User: My target is NADH pyrophosphatase from Bacillota: MTYHELEQVELTNMCAIIDKKTHKVLVQERKKSWTGIAFPGGHLEKGEALVPSTIREIKEETGLDITNLKLCGVKDWFEPEKNRRYMVFLYSTTEFSGQLINETDEGKVFWQDINQLANLNLASSFLEMADMMLHSTYSEFVYEIDGEHWEKKFY

The starting minibinder is: DEDEAVTEALLDLGVEATPEKDKAKLEAVKSRAQNLYAKMGNGKKMSPAVRAEYARVMKLIDRKLAQ

Co-folded model of the target and the binder:
């Protein structure tokens, strides 16, 4: 009998929606403003596939319909206190349609010039994720933590 | 989700502290961690997991300050 030990995982997604004509990307300011600007996205529902969950979250948060998603990589880390891995699947697309809903109960979304992203009040590690999603730099961004060494690793 | 956002901010502070040897800079990192704690109702708004992460970051920083 072969046994593979299961790991608890919290599965989430983000998507960089890129308007190539204007050189802008869609970002979100959540109502908890001290947490900073991030890409729209959210949690997978139980049994939900990765791409469908991302399309659903984008529709709910922005009103946009997106297609032709590219997986740009993952951001992840293990949290010993929760005995759980947190995973963020990072997608991008240039193919979108529909009417942007600028503000919802979750916050507001707006188009931001890609060259001006650093001027915003950004969420933790936003620029590292943006580099992966916009410039295809790495496959994985991981926090590797032990008692004396806390590092960001890129693979 | 505010819980994961605070966790990630704490992770970044731990990453910043790890290679740091200048005690003034380490004290600044410590102050930023304490400010996060204060924003979270002095821990009252933190889940047990987030409070544990805060303790880990503070332990790292204090150990480095003692060196």
């Amino acid at each position: 009998m072969t046994y593979h030990e299961l790991e608890q995982v919290e599965l989430t997604n983000m998507c960089a929606i890129i308007d190539k004509k204007t050189h802008k990307v869609l970002v979100q300011e959540r109502k908890k403003s001290w947490t900073g600007i991030a890409f729209p996205g959210g949690h997978l529902e139980k049994g939900e596939a990765l791409v469908p969950s991302t399309i659903r979250e984008i529709k709910e948060e922005t009103g946009l319909d997106i297609t032709n998603l590219k997986l740009c990589g993952v951001k992840d880390w293990f949290e010993p206190e929760k005995n759980r891995r947190y995973m963020v699947f990072l997608y991008s697309t240039t193919e979108f349609s529909g009417q942007l809903i600028n503000e919802t109960d979750e916050g507001k979304v707006f188009w931001q010039d890609i060259n001006q992203l650093a001027n915003l009040n950004l969420a933790s590690s936003f620029l590292e994720m943006a580099d992966m999603m916009l410039h295809s730099t790495y496959s994985e961004f991981v926090y590797e933590i032990d008692g004396e060494h806390w590092e960001k690793k890129f693979y | 989700d505010e819980d994961e956002a605070v966790t990630e901010a704490l992770l970044d502070l731990g990453v910043e502290a790890t290679p740091e040897k200048d005690k003034a800079k380490l004290e600044a990192v410590k102050s930023r961690a304490q400010n996060l704690y204060a924003k979270m109702g002095n821990g009252k708004k933190m889940s047990p997991a987030v409070r544990a992460e805060y303790a880990r970051v503070m332990k790292l920083i204090d150990r480095k300050l003692a060196q």

How does it sit?

Reply: Helix 1 runs from target W34 across W77, Y143 and W150, pairing its acidic residues with target lysines and an arginine. Helix 2 touches target W34, while helix 3 lies against target E81, K82, E148 and W150. All structures and outcomes here are computed, not measured. Each step is compared with the parent, the best design so far.

User: Binder E4 pairs with target K82 and R84, while L11 and V15 both touch target Y143 and W150. Predict how E4K, L11W and V15F affect complex formation.

Reply: It is predicted to be strongly disfavoured, and no reliable pose emerges. Charge repulsion and crowding are both plausible.

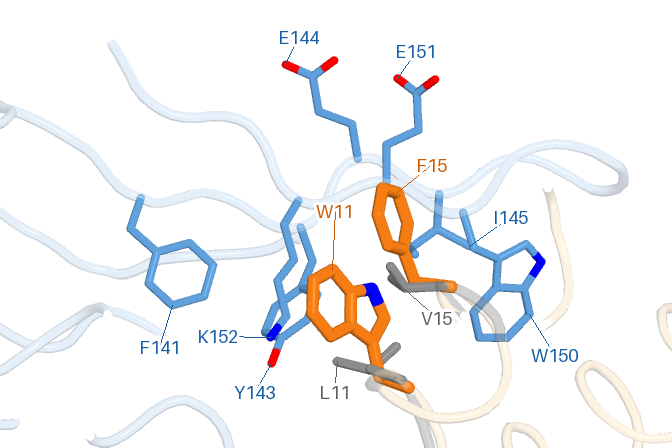
L11W and V15F are overlaid on the parent's pose near target Y143 and W150, with old side chains gray, new ones orange and target residues blue. Throughout, dashed lines are the polar contacts of just the one model drawn; a bond that most other predictions lack is treated as absent in the text.

User: Binder R56 rests on target W150. State how R56V alters the interaction.

Reply: The predicted interaction is diminished. Valine still touches W150, but binder D3 loses target K82 and binder E8 loses target Y143, so the cost may be indirect.

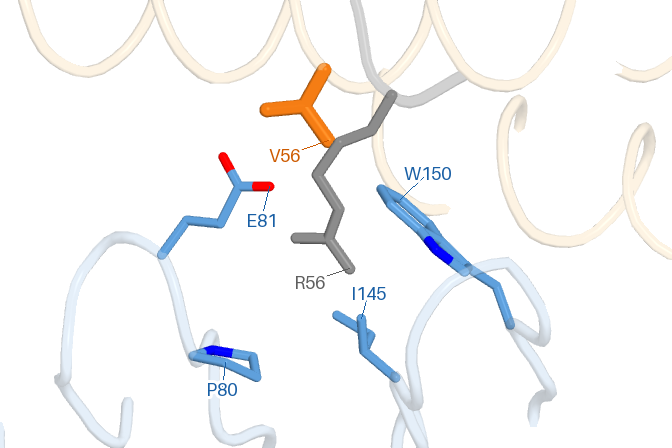
R56V is shown with target E81 and W150.

User: Binder V6 touches target W34, and D12 bonds to target S124, Y143 and K152. Assess whether V6L with D12K damages binding.

Reply: It does; predicted binding suffers badly, with no dependable placement. Lysine facing target K152 probably turns attraction into repulsion, though V6L may contribute.

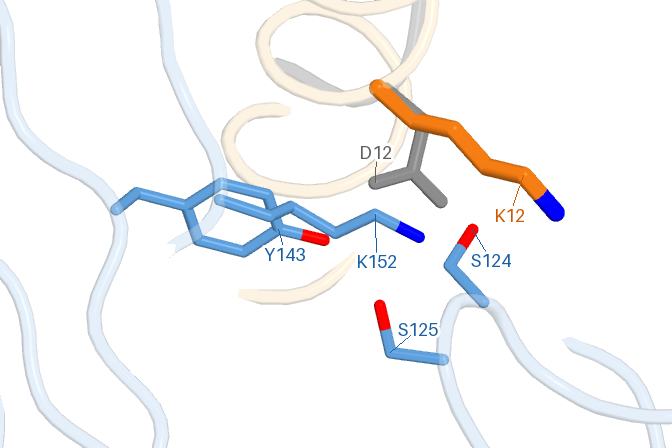
D12K is shown with target S124, Y143 and K152.

User: Binder E2, E4 and V15 contact target W34, K82 and W150, respectively. Would dropping the E2L, E4L, V15D variant mean missing a better binder?

Reply: No, drop it; predicted binding declines sharply and the pose is uncertain. Removing salt bridges and burying a charge could both hurt.

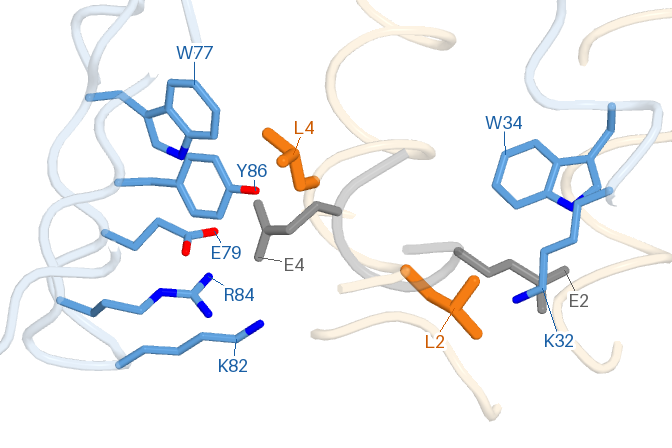
E2L and E4L are shown with target W34, K82 and R84.

User: Binder E8 pairs with target K75, while R56 and R63 touch target W150 and E148, respectively. Predict the outcome of E8H, R56Y and R63H.

Reply: Complex formation is predicted to be disfavoured. The histidines hydrogen-bond to target K75 and E148, and tyrosine adds target E81 and I145. Losing the K75 salt bridge may outweigh these gains.

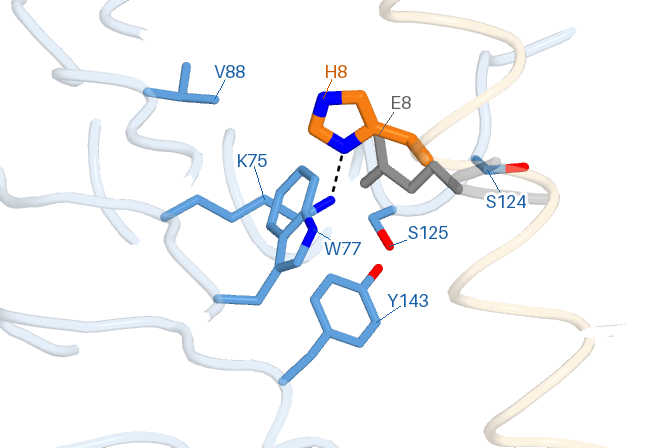
E8H is shown with target K75 and W77.

User: Binder E4 pairs with target K82 and R84 near target E10 and E79, and A52 touches target E81. How do E4Q and A52K alter the interaction?

Reply: The predicted interaction is enhanced, making this the parent. Q4 hydrogen-bonds to target E79 and K82, and K52 touches target E81. A neutral amide plausibly relieves repulsion in this mixed-charge patch, but neither substitution is tried alone.

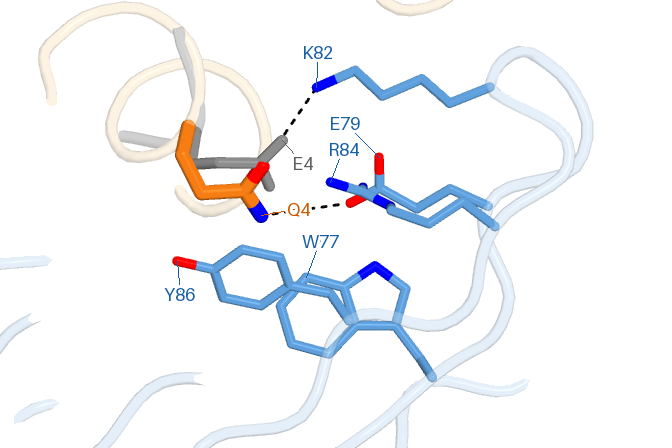
E4Q is shown with target E79, K82 and R84.

User: Binder T18 touches target H149 and W150, bonding to the latter's backbone. Does T18S damage binding?

Reply: It doesn't; predicted binding improves, and S18 joins the parent. Serine keeps that bond and adds one to the backbone of target E148, perhaps because shedding a methyl lets it settle closer.

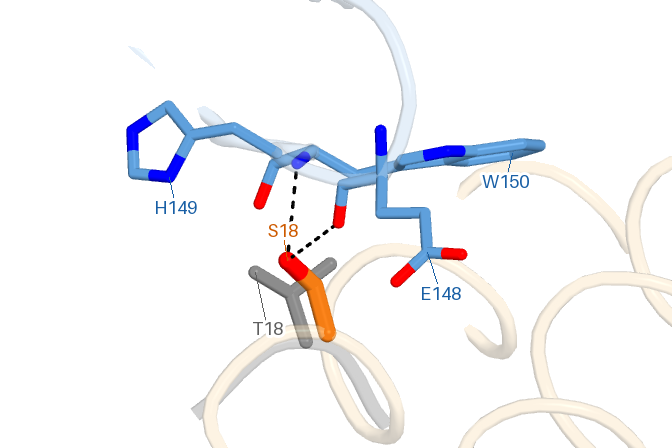
T18S is shown with target E148, H149 and W150.

User: Binder E8 and R63 pair with target K75 and E148, respectively, and L10 grazes target W150. Would I miss a better binder by skipping E8D, L10Y and R63Y?

Reply: No; predicted binding declines. D8 keeps its salt bridge but loses target W77, Y10 stays peripheral, and Y63 touches target E148 without pairing charges. Either loss could matter.

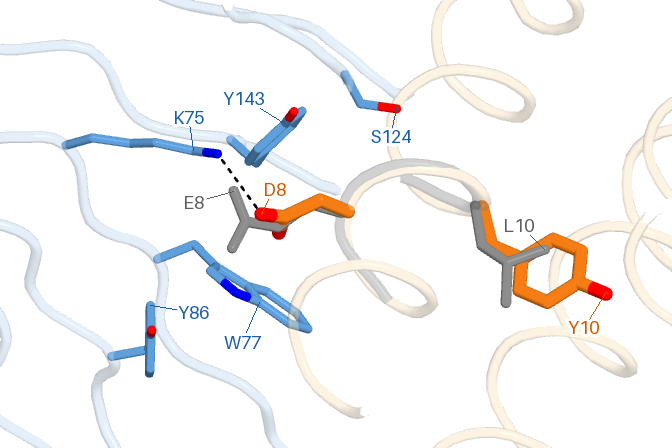
E8D and L10Y are shown with target K75 and W77.

User: Binder L11 nestles against target W77 and Y143. Predict the outcome of L11E.

Reply: Complex formation is predicted to be strongly disfavoured, with no convincing pose. Burying a carboxylate against those rings probably strips its water without compensation.

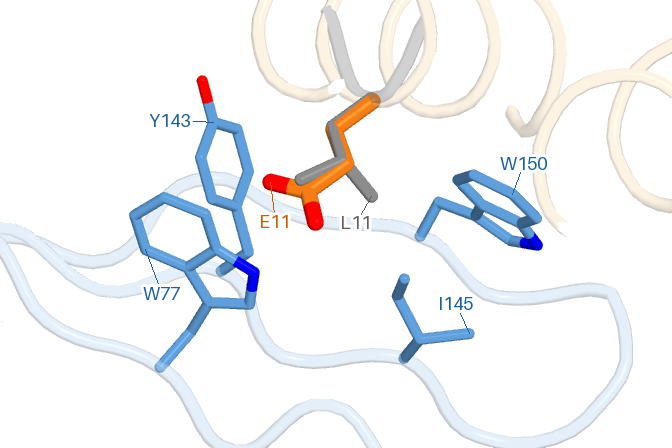
L11E is overlaid on the parent's pose near target W77 and Y143.

User: Binder V15 contacts target Y143, W150, E151 and K152. State what V15E does to the interaction.

Reply: It is greatly diminished in the prediction. Glutamate loses target Y143, and its charge probably sits poorly beside target W150 and E151.

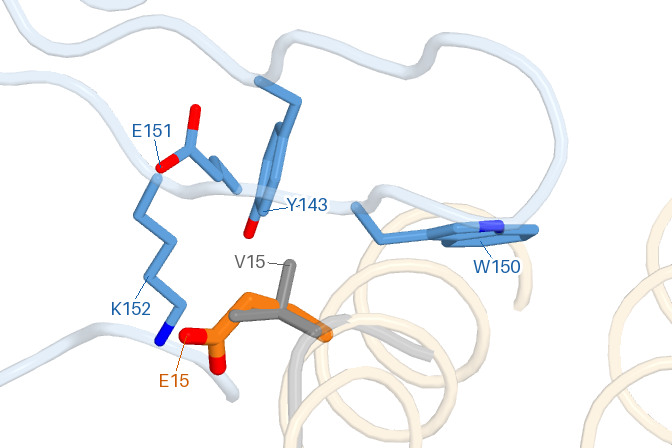
V15E is shown with target Y143, W150 and E151.

User: Binder E8 pairs with target K75, K39 touches target W34, and L60 meets target E148 and W150. Do E8R, K39M and L60F damage binding?

Reply: They do; predicted binding suffers greatly. M39 and F60 keep those contacts, while R8 puts positive charge beside target K75. Repulsion is a likely cause, though not isolated.

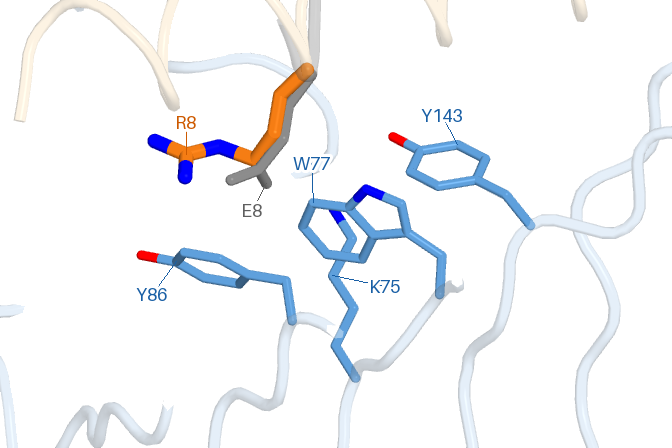
E8R is shown with target K75 and W77.

User: I'm tempted to drop L60R, which replaces that same leucine against target E148 and W150. Would I miss a better binder?

Reply: No, drop it; predicted binding falls steeply. Arginine bonds to the backbone of target E148 but leaves W150, suggesting the nonpolar contact is worth more.

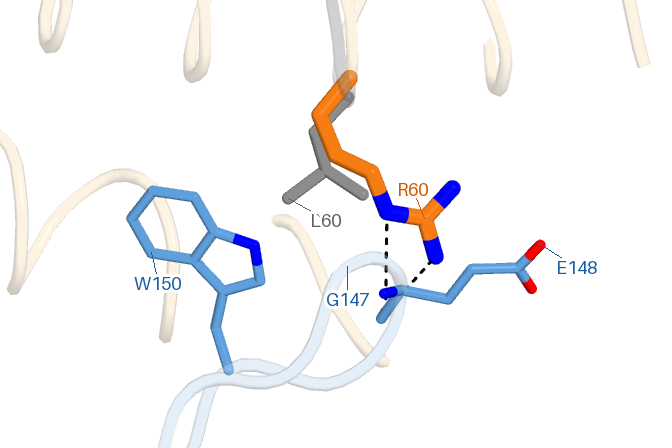
L60R is shown with target E148 and W150.

User: Binder V15 sits against target Y143 and W150, and R63 pairs with target E148. Predict the outcome of V15M with R63A.

Reply: Complex formation is predicted to be disfavoured. Methionine adds target I145, while alanine gives up the salt bridge. That loss or methionine's bulk could be responsible.

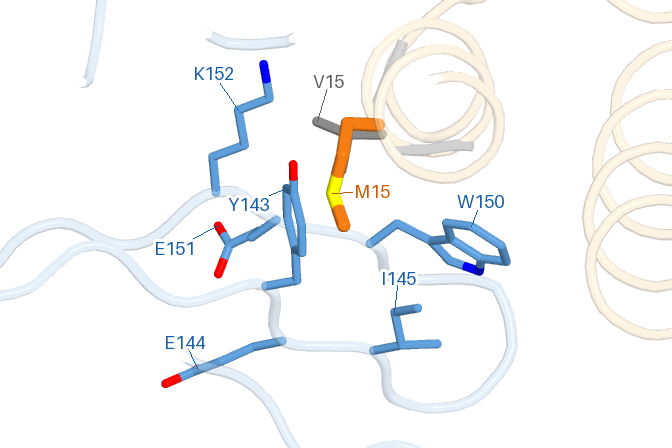
V15M is shown with target Y143, I145 and W150.

User: Binder E2 hydrogen-bonds to target W34, and S18 to the target backbone at E148 and W150. How do E2W and S18Q alter the interaction?

Reply: The predicted interaction is much diminished. W2 lies against target K32 and W34 without the hydrogen bond, and Q18 loses the bond to target W150. Glutamine may be too long, though either substitution could hurt.

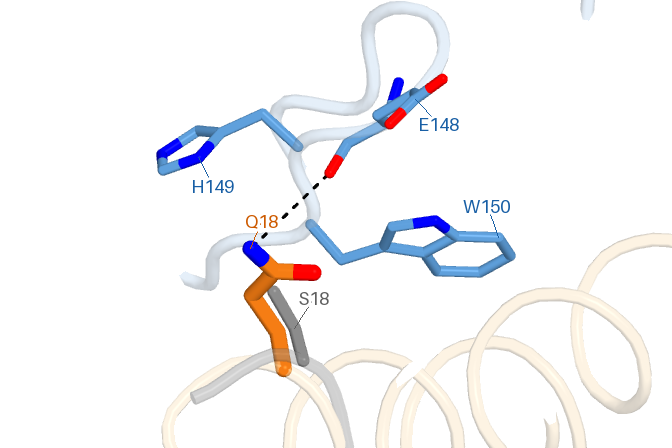
S18Q is shown with target E148 and W150.

User: Binder L36 leans on target W34, and R56 on target W150. Assess whether L36E with R56Q damages binding.

Reply: It does; predicted binding suffers. E36 hydrogen-bonds to target S33 and the W34 backbone, and Q56 retains target W150. However, the binder shifts and its E2 loses the bond to target W34, possibly offsetting the gains.

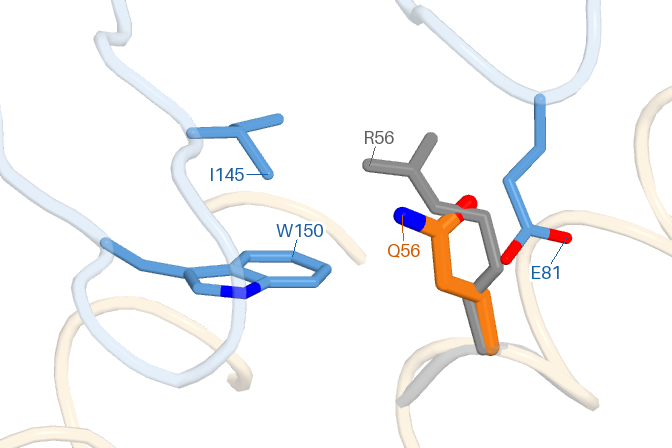
R56Q is shown near target E81 and W150, with the parent overlaid on the new pose.

User: Binder E8 contacts target K75 and W77, and L10 skims target W150. Would omitting E8D with L10V cost me a better binder?

Reply: No; predicted binding declines. V10 makes no lasting contact, and D8 again keeps target K75 but loses W77, suggesting that glutamate's length matters.

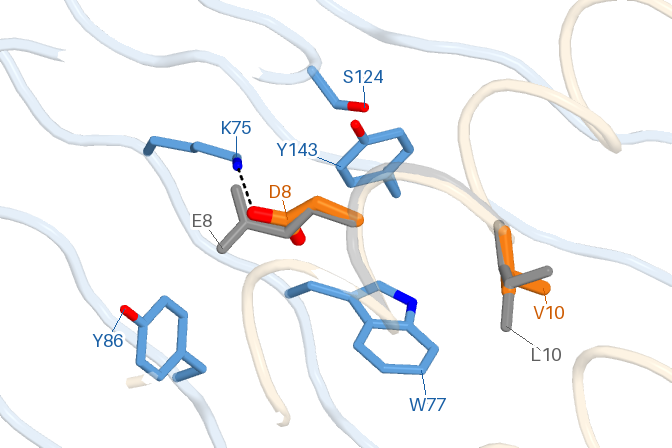
E8D and L10V are shown with target K75 and W77.

User: Binder G14 only brushes target W150. Predict the outcome of G14L.

Reply: Complex formation is predicted to be strongly disfavoured. Leucine reaches W150, but binder S18 and V57 stop packing against it. The added bulk probably disrupts their fit.

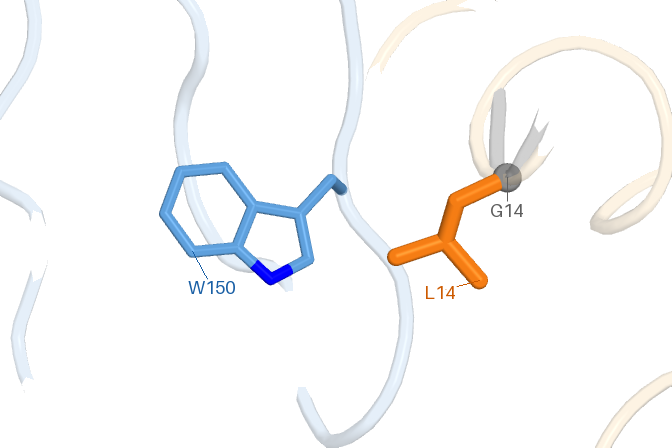
G14L is shown with target W150.

User: Binder E53 hardly reaches target W150, while P48 and D62 make no lasting contact. How do P48A, E53L and D62E alter the interaction?

Reply: The predicted interaction is enhanced, and all three carry forward. L53 lies against target E81 and W150, and binder R56 now pairs with E81 as binder K52 leaves it. Replacing an acid with leucine plausibly suits both neighbours, although A48 and E62, still off the interface, could help indirectly.

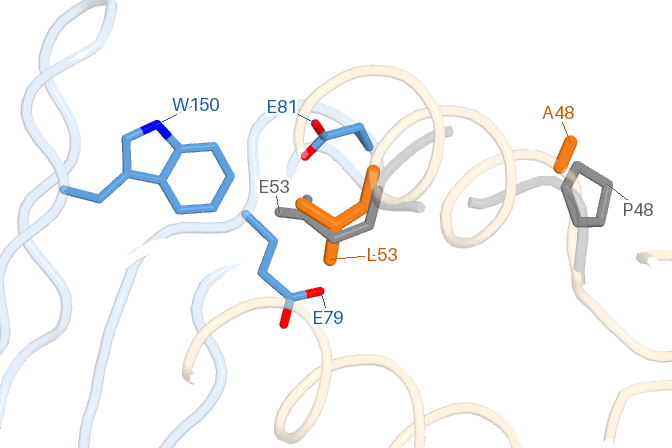
E53L and P48A are shown with target E81 and W150.

User: Which design is best overall?

Reply: The one carrying E4Q, T18S, P48A, A52K, E53L and D62E, predicted to bind far better than the start: DEDQAVTEALLDLGVEASPEKDKAKLEAVKSRAQNLYAKMGNGKKMSAAVRKLYARVMKLIERKLAQ

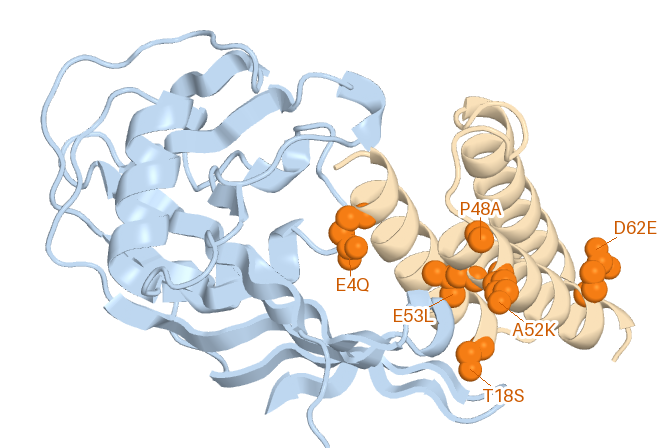
The final complex shows the target in pale blue, the binder in pale orange and the substituted side chains as orange spheres.

User: What does this target want from a binder?

Reply: The predictions favour aliphatic side chains on its aromatic surface: binder L11 on target W77 and Y143, V15 on target Y143 and W150, and L53, V57 and L60 around target W150. Binder V6, L36 and M40 cover target W34. Small residues suit binder positions 14 and 18, where glycine appears to leave room and serine bonds to the target backbone.

Around this core, they favour complementary charges, with binder E8, D12, R56 and R63 facing target K75, K152, E81 and E148, respectively, and neutral Q4 where target charges are mixed. These preferences rest mostly on combined substitutions, so they are less certain.

They argue most clearly against acids at binder positions 11 and 15, arginine at 60 and bulk at 14, and more tentatively against shortening E8 or reversing the charge at 8 or 12.